# Fitting a helical minibinder to a charged surface

A surface that mixes charged and nonpolar side chains poses a double problem: a binder must cover the greasy patches while compensating the polar groups it takes away from water. The target here, a putative transcriptional regulator from Armatimonas, offered such a surface, with arginines and lysines beside small polar and aliphatic residues.

Target sequence: MQSTEKLSRRERQFMDIIWERGQASVAEVLEALPDPPGYNTVRALLGVLERKGHLTHTEEDGRYVYLPVAPAHAVAKTALERVVTTFFGGSIERTVMTLLQSRERHLSDDELTRLSALIAEAKESEKAP

The starting design was an acidic, 93-residue minibinder with a leading loop and two helices.

Starting sequence: DEEEDDEEFDEEDLEFAEEEFAKIDEYEAAEDRVADKFIALLERLQAQGDEEGLEKVAAMFIAVIREYDRGFKAFEEEFERELKERLRRRRAQ

Computed backbone of the complex, before any changes:
């Protein structure tokens, strides 16, 4: 509970998955990620998170299952993403700020395409008297 | 499938991983500084009522974010290769 260190983007993703599920193995974290890194990267970073005091583990059939040390945090990133979709015709400035403050700054090609279309449509709607 | 590759990373490997991902913190800080500049520009353009400028700057910022993401993926690919190499060397000792 002592660690207040900033988590990297990947470390935060892993913690969010484990908080949501209550526990996860390396394979389970890997499967839950939309654009996963390599297996050994997941394994190493889970070890780093445990070293930092954010996780602990148990063993089941000779494999580690990781559990959070501290209670779950609110999942703010989902709310911010929904603000973009809900503000159909919203401010481009606010949309960009929402994306920059999102913990899921990694945007897929589909998300970028949809966002670009929403921004373009919002600007045209906004000007129709 | 992880059981055939279940050798734990030792403390030196975790220190390596932590140190390499500390470099990501610098990447993210640089991204935040660029984002701050884009936001300031967007705010100025909005105050001027320059809707065409707003759209262009927003599109440019999205392109910059995609470039940072591409660099991050390249870093992760190299990091994964290095972790595999460390495990291989340790097993060969």
């Amino acid at each position: 509970m002592q660690s207040t260190e900033k988590l990297s983007r990947r470390e935060r993703q892993f913690m969010d998955i484990i908080w949501e599920r209550g526990q996860a193995s390396v394979a389970e974290v890997l499967e839950a990620l939309p654009d996963p890194p390599g297996y050994n990267t997941v394994r190493a970073l889970l070890g780093v998170l445990e070293r930092k005091g954010h996780l602990t583990h148990t063993e089941e059939d000779g494999r580690y299952v990781y559990l959070p040390v501290a209670p779950a945090h609110a999942v703010a990133k989902t709310a911010l993403e929904r603000v973009v979709t809900t503000f159909f015709g919203g401010s481009i400035e606010r949309t960009v700020m929402t994306l920059l403050q999102s913990r899921e700054r990694h945007l897929s090609d589909d998300e970028l395409t949809r966002l670009s279309a929403l921004i373009a449509e919002a600007k045209e709607s906004e000007k129709a008297p | 499938d992880e059981e055939e590759d279940d050798e734990e990373f030792d403390e030196e490997d975790l220190e390596f991983a932590e140190e390499e991902f500390a470099k990501i913190d610098e990447y993210e800080a640089a991204e935040d500084r660029v984002a701050d500049k884009f936001i300031a520009l967007l705010e100025r353009l909005q105050a001027q009522g320059d809707e065409e400028g707003l759209e262009k700057v927003a599109a440019m910022f999205i392109a910059v974010i995609r470039e940072y993401d591409r660099g991050f993926k390249a870093f992760e690919e190299e990091f994964e290769r290095e972790l595999k190499e460390r495990l291989r060397r340790r097993r060969a000792q």

The structures and binding effects described here, however plausible, were computed and not measured. Each design was made from the best one so far, called the working design, and compared with it. Mutations always refer to the binder.

## Design 1: F61M and E80M

Given F61M and E80M, predicted binding dropped sharply. No reliable pose emerged. The binder's Phe61 had lacked steady contacts, but its Glu80 had hydrogen-bonded to the target's Asn40 and Thr41, including their backbone. Methionine cannot replace that carboxylate, making E80M the likelier cause.

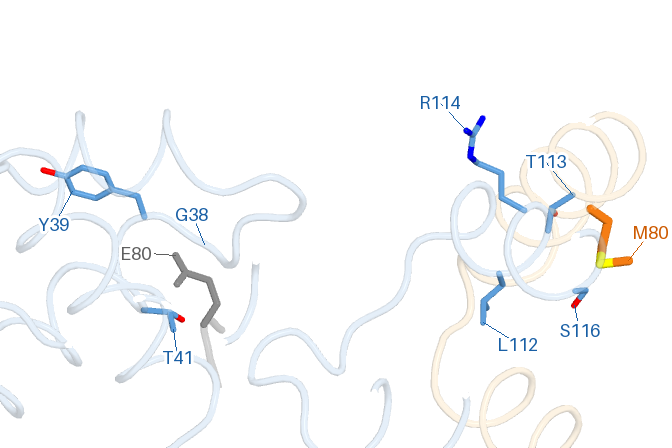
E80M laid onto the earlier pose near target Gly38, Tyr39 and Thr41, with the old side chain gray, the new one orange and target residues blue. Here and below, any dashes link polar atoms that lie close in one sampled model; the text follows the consensus of the predictions, so the two can differ.

## Design 2: E43M and F79Y

The E43M and F79Y variant was predicted to bind far more weakly than the working design. Met43 reached the target's Phe87, and Tyr79 lay against its Thr41 as phenylalanine had. The pose shifted, separating the binder's Glu18 from target Lys52. Neither mutation could be singled out.

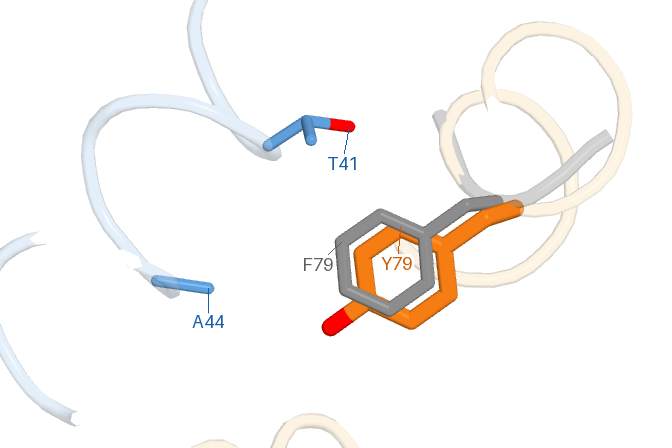
F79Y beside target Thr41 and Ala44, with the old binder laid onto the new pose.

## Design 3: D25A and F72Y

With D25A and F72Y, the modelled grip was tighter than before. Ala25 settled against the target's Ser8, which aspartate had only grazed. Position 72 exchanged packing on target Arg10 for a hydrogen bond to Arg9, and the binder's Asp32 replaced Asp69 in a salt bridge to that arginine. Better accommodation of Arg9 may have helped. Both mutations were carried forward.

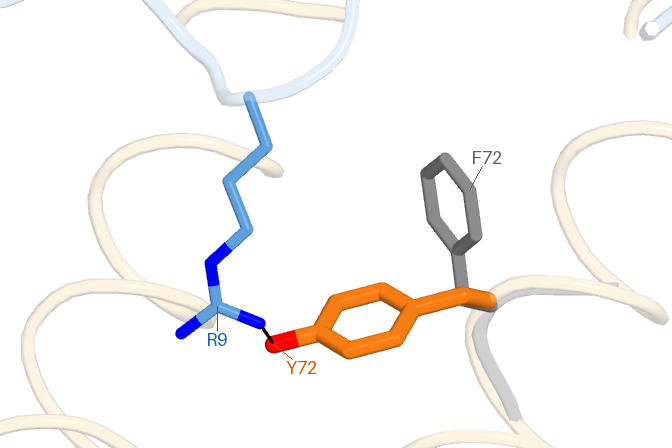
F72Y beside target Arg9, with the old binder laid onto the new pose.

## Design 4: L41V and E76H

L41V with E76H lowered predicted binding steeply. Position 41 moved from brushing the target's Leu118 to resting on Ile119. In the second helix, His76 touched target Arg10 but lost the salt bridge that glutamate had made. A largely neutral histidine offers an arginine no countercharge, which plausibly explained the loss.

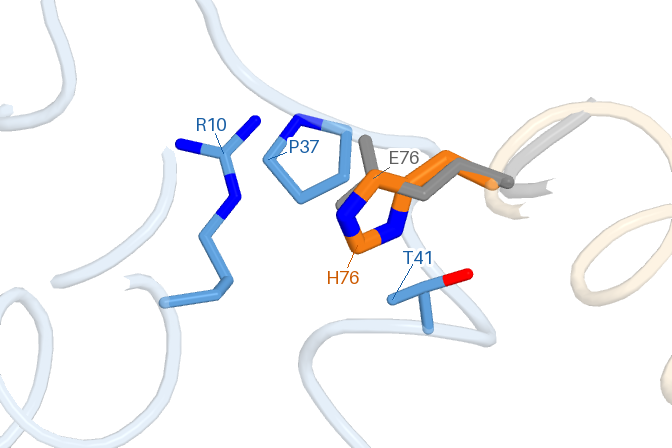
E76H with target Arg10, Pro37 and Thr41.

## Design 5: A17F and L42I

For A17F with L42I, computed binding was weaker than that of the working design. Phe17 pressed on the target's Ala44 and Val48, which alanine had scarcely reached, while Ile42 kept target Phe87 and traded Ile92 for Thr86. The binder's Phe9 lost target Asn40 and its Leu14 lost Ala44, so the new ring may have crowded its neighbors.

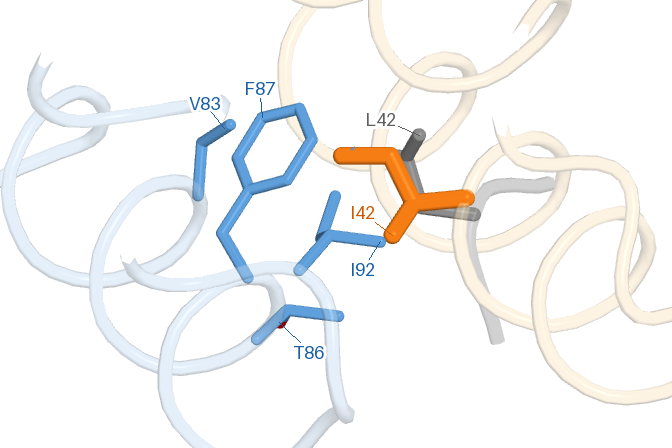
L42I with target Val83, Thr86, Phe87 and Ile92.

## Design 6: F9L and V57L

The F9L and V57L variant had a looser predicted grip. In the leading loop, Phe9 had spanned the target's Asn40, Arg43 and Ala44, whereas the smaller leucine missed Asn40. Leu57 gained a contact with target Phe87 in a shifted pose, but this apparently did not compensate.

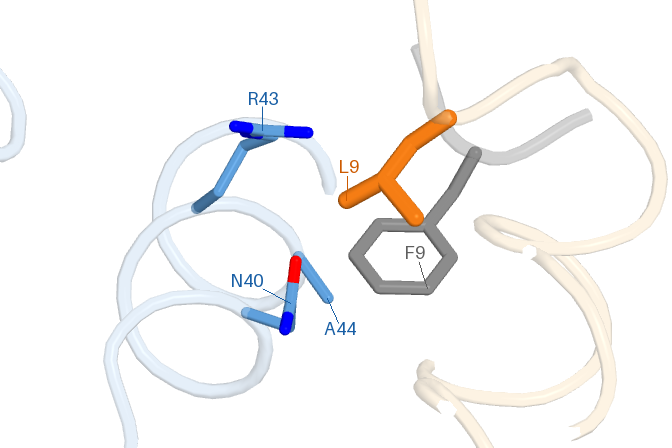
F9L with target Asn40, Arg43 and Ala44.

## Design 7: E3L and E76K

Given E3L and E76K, expected binding fell drastically. The complex could not be placed with confidence. The binder's Glu3 had touched target Ala27 and Tyr39, and its Glu76 had paired with Arg10. Lysine would turn that attraction into repulsion, a reading consistent with design 4, though E3L may have contributed.

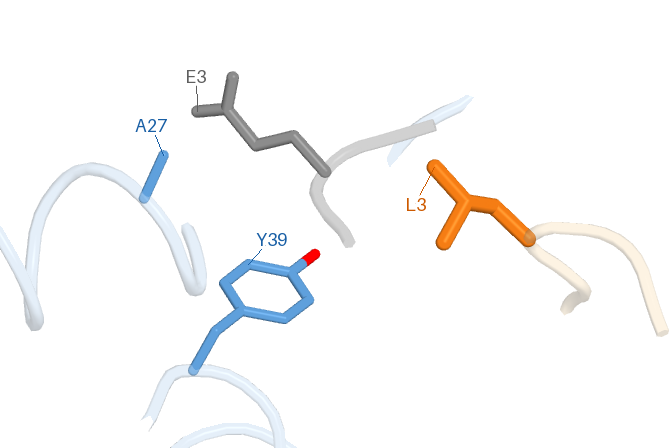
E3L laid onto the earlier pose near target Ala27 and Tyr39.

## Design 8: L41V and L42V

With L41V and L42V, predicted binding was on par with the working design. Val41 made no steady contact, and Val42 kept the target's Phe87 while losing Ile92. Neither was adopted. Since L41V was tolerated here, E76H became the stronger suspect in design 4.

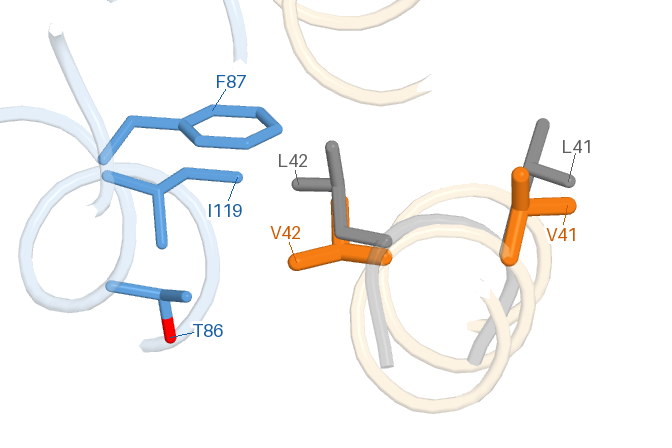
L42V and L41V with target Thr86, Phe87 and Ile119, the old binder laid onto the new pose.

## Design 9: A35F and L42M

A35F and L42M tightened the modelled grip. Ala35 had rested on the target's Ala79, whereas Phe35 lightly touched Leu80 in a shifted pose. Met42 retained target Phe87 but not Ile92. These modest changes did not clearly explain the gain. Both mutations entered the working design.

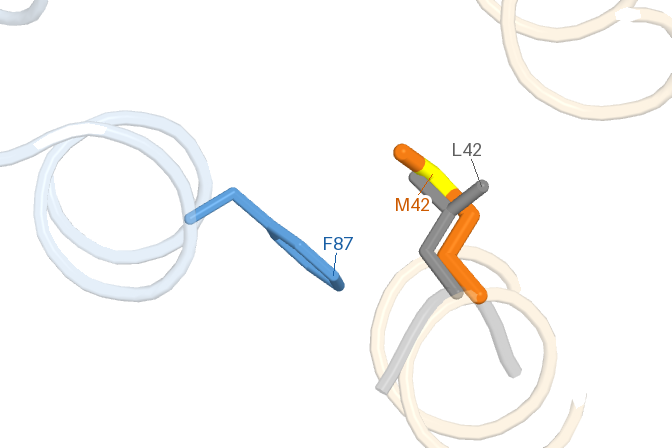
L42M beside target Phe87, with the old binder laid onto the new pose.

## Design 10: E43K and E51L

Predicted binding declined with E43K and E51L. Lys43 kept glutamate's contact with the target's Phe87 and added Thr86, while position 51 had no steady partner before or after. The pose moved, but the contacts offered no explanation.

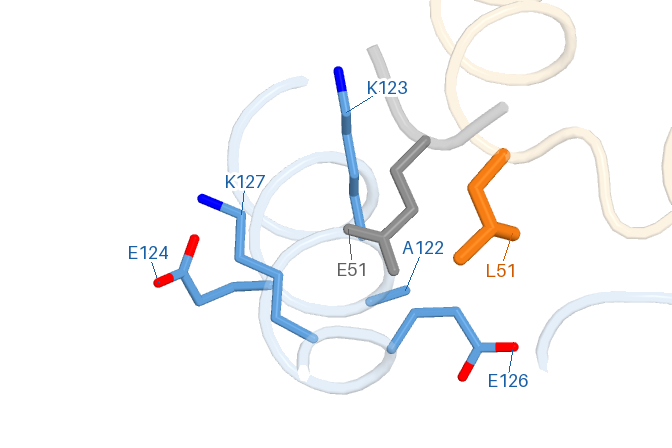
E51L near target Ala122, Lys123, Glu124, Glu126 and Lys127.

## Design 11: E55R and V64I

The E55R and V64I variant was computed to bind more strongly than the working design. Neither second-helix position touched the target steadily, before or after. As the pose shifted, however, the binder's Lys73 formed a salt bridge with target Asp35 and its Glu76 met Pro37. The effect was presumably indirect, and both mutations were kept.

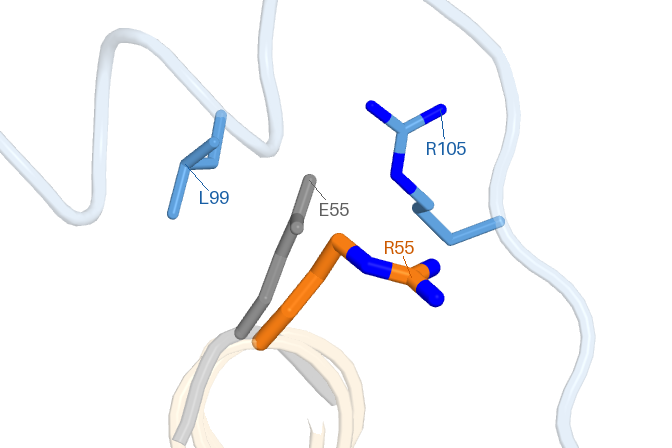
E55R near target Leu99 and Arg105, with the old binder laid onto the new pose.

## Design 12: F21S and E28K

With F21S and E28K, the predicted grip was far looser. Ser21 hydrogen-bonded to the target's Glu11 but gave up phenylalanine's packing on Leu45. Glu28 had held target Arg9 through a salt bridge and backbone hydrogen bonds; Lys28 merely lay against it, and the binder's Asp32 lost its bridge too. Either the uncovered leucine or the reversed charge could have been costly.

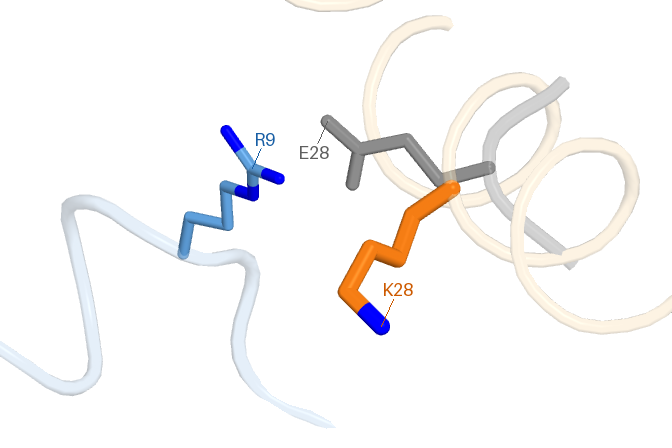
E28K beside target Arg9, with the old binder laid onto the new pose.

## Design 13: I62L and D69N

Given I62L and D69N, modelled binding stayed level. Ile62 had only skimmed the target's Met97, whereas Leu62 lay against Glu93, Val96, Met97 and Leu100. Asn69 brushed Glu93, where aspartate had lacked a steady partner. Broader contact brought no evident benefit, and the working design stood.

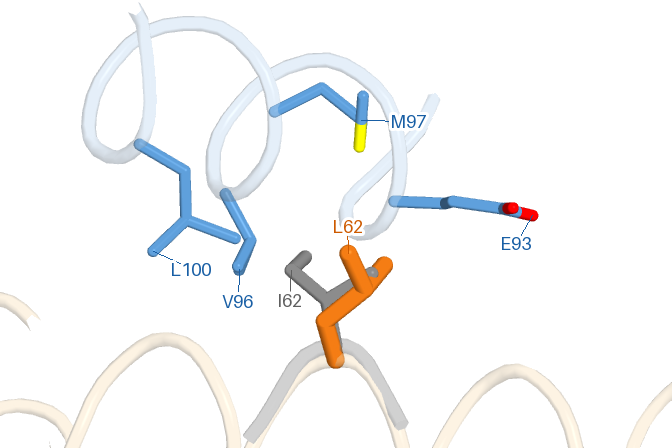
I62L with target Glu93, Val96, Met97 and Leu100, the old binder laid onto the new pose.

## Design 14: E4Q and L83F

For E4Q with L83F, predicted binding was much weaker. Gln4 newly grazed the target's Tyr39, and Phe83 covered its Asn40 and Ala44 as leucine had. Yet the binder's Phe9 and Leu14 lost those same two residues, respectively. The larger ring may have displaced them from a shared surface.

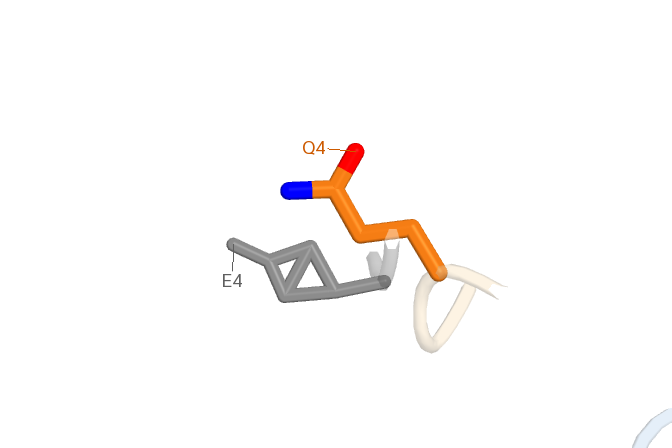
E4Q with the old binder laid onto the new pose and no target residue close enough to draw.

## Design 15: F21D and R55W

F21D and R55W greatly loosened the computed grip. Position 55 remained without steady contacts. Asp21 still touched the target's Leu45, and gained a hydrogen bond to Ser8 and a salt bridge to Lys52, but sat near the like charge of Glu11. As with serine, the new polar contacts seemed a poor exchange for phenylalanine's nonpolar cover.

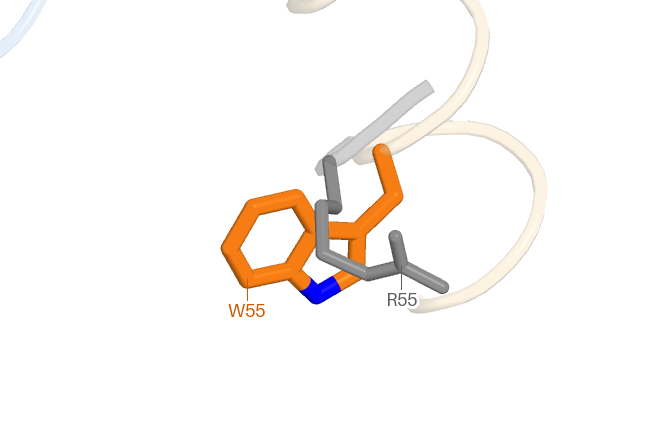
R55W with the old binder laid onto the new pose and no target residue close enough to draw.

## Design 16: E8R and Y72F

Expected binding held steady with E8R and Y72F. Glu8 had barely reached the target's Arg43, while Arg8 paired with Glu50 and hydrogen-bonded to Tyr64. Phe72 packed against target Arg10, which tyrosine by now only brushed. The hydroxyl thus appeared dispensable at this stage, unless the two effects cancelled. Neither mutation was kept.

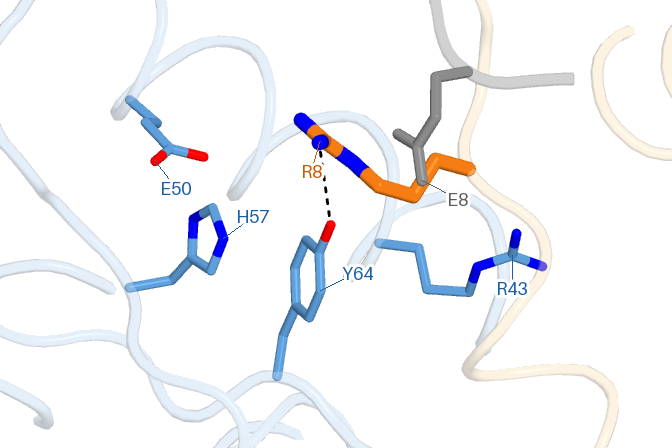
E8R with target Arg43, Glu50, His57 and Tyr64.

## Design 17: F9L and F35A

The F9L and F35A variant was predicted to bind more weakly than the working design. Leu9 again missed the target's Asn40, and Ala35 returned from target Leu80 to Ala79. The result echoed design 6 in suggesting a need for the ring at position 9, although losing Phe35 may also have mattered.

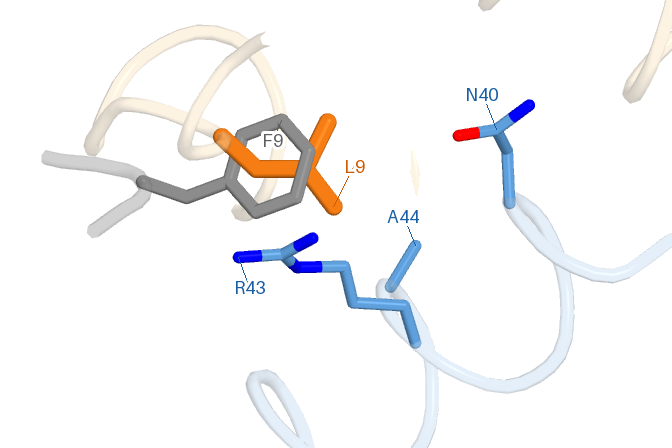
F9L beside target Asn40, Arg43 and Ala44.

## Design 18: L14F and D32S

With L14F and D32S, the modelled grip slackened. Phe14 added the target's Val48 to leucine's contacts with Ala44, Gly47 and Arg51, but the binder's Phe9 lost target Asn40. Ser32 offered target Arg9 a hydrogen bond in place of a salt bridge. Crowding, lost charge or both could have been responsible.

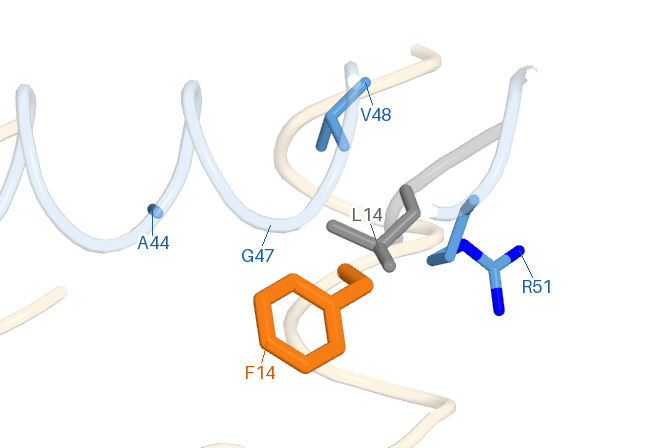
L14F with target Ala44, Gly47, Val48 and Arg51.

## Design 19: F21Y and L83N

Given F21Y and L83N, predicted binding dropped. Tyr21 preserved the packing on the target's Leu45, while Asn83 kept Asn40 but lost Ala44. A shorter, polar side chain probably suited that nonpolar spot less well than leucine, though the added hydroxyl at position 21 could not be excluded.

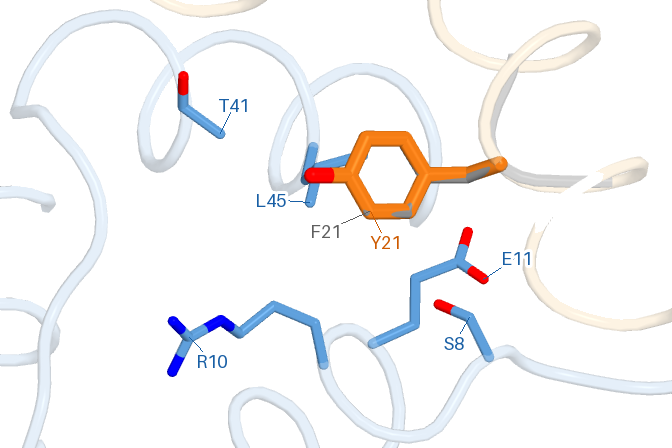
F21Y with target Ser8, Arg10, Glu11, Thr41 and Leu45.

## The resulting binder

The best overall was design 11, carrying D25A, A35F, L42M, E55R, V64I and F72Y. It was predicted to bind far better than the starting design, with a confidently modelled interface.

Final sequence: DEEEDDEEFDEEDLEFAEEEFAKIAEYEAAEDRVFDKFIALMERLQAQGDEEGLRKVAAMFIAIIREYDRGYKAFEEEFERELKERLRRRRAQ

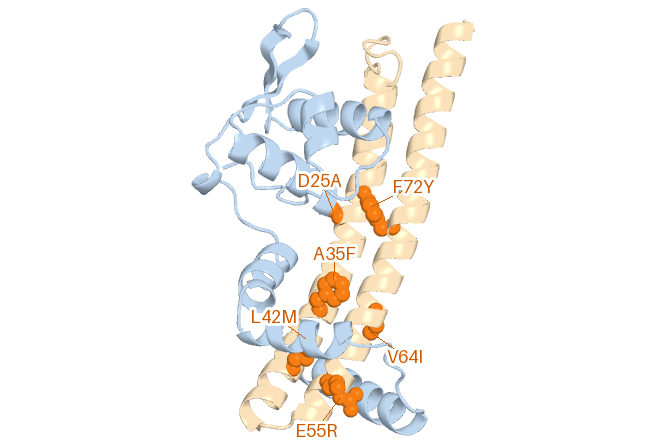
The whole final complex, with the target pale blue, the binder pale orange and side chains that differ from the start as orange spheres.

## What this target asked of a binder

The predictions favored carboxylates facing the target's arginines: binder Glu28, Glu31 and Asp32 at Arg9, Glu76 at Arg10, and Glu11 and Glu18 at Arg51. The binder's Glu80 supplied hydrogen bonds to target Asn40 and Thr41, and its Lys73 paired with target Asp35.

Between these polar anchors, the models favored nonpolar side chains of fitting size. The binder's Phe9, Leu14 and Leu83 shared the surface around target Ala44, while Phe21 covered Leu45 and Phe79 covered Thr41. Farther along, the small Ala25 lay against target Ser8, and Phe35 against Leu80.

Because mutations came in pairs, individual assignments remained inferences. Still, the predictions argued against removing the acids at binder positions 28, 32, 76 and 80, putting polar groups at 21, 79 or 83, shrinking Phe9, or adding rings at 14, 17 or 83. They favored preserving this close fit over simply accumulating contacts.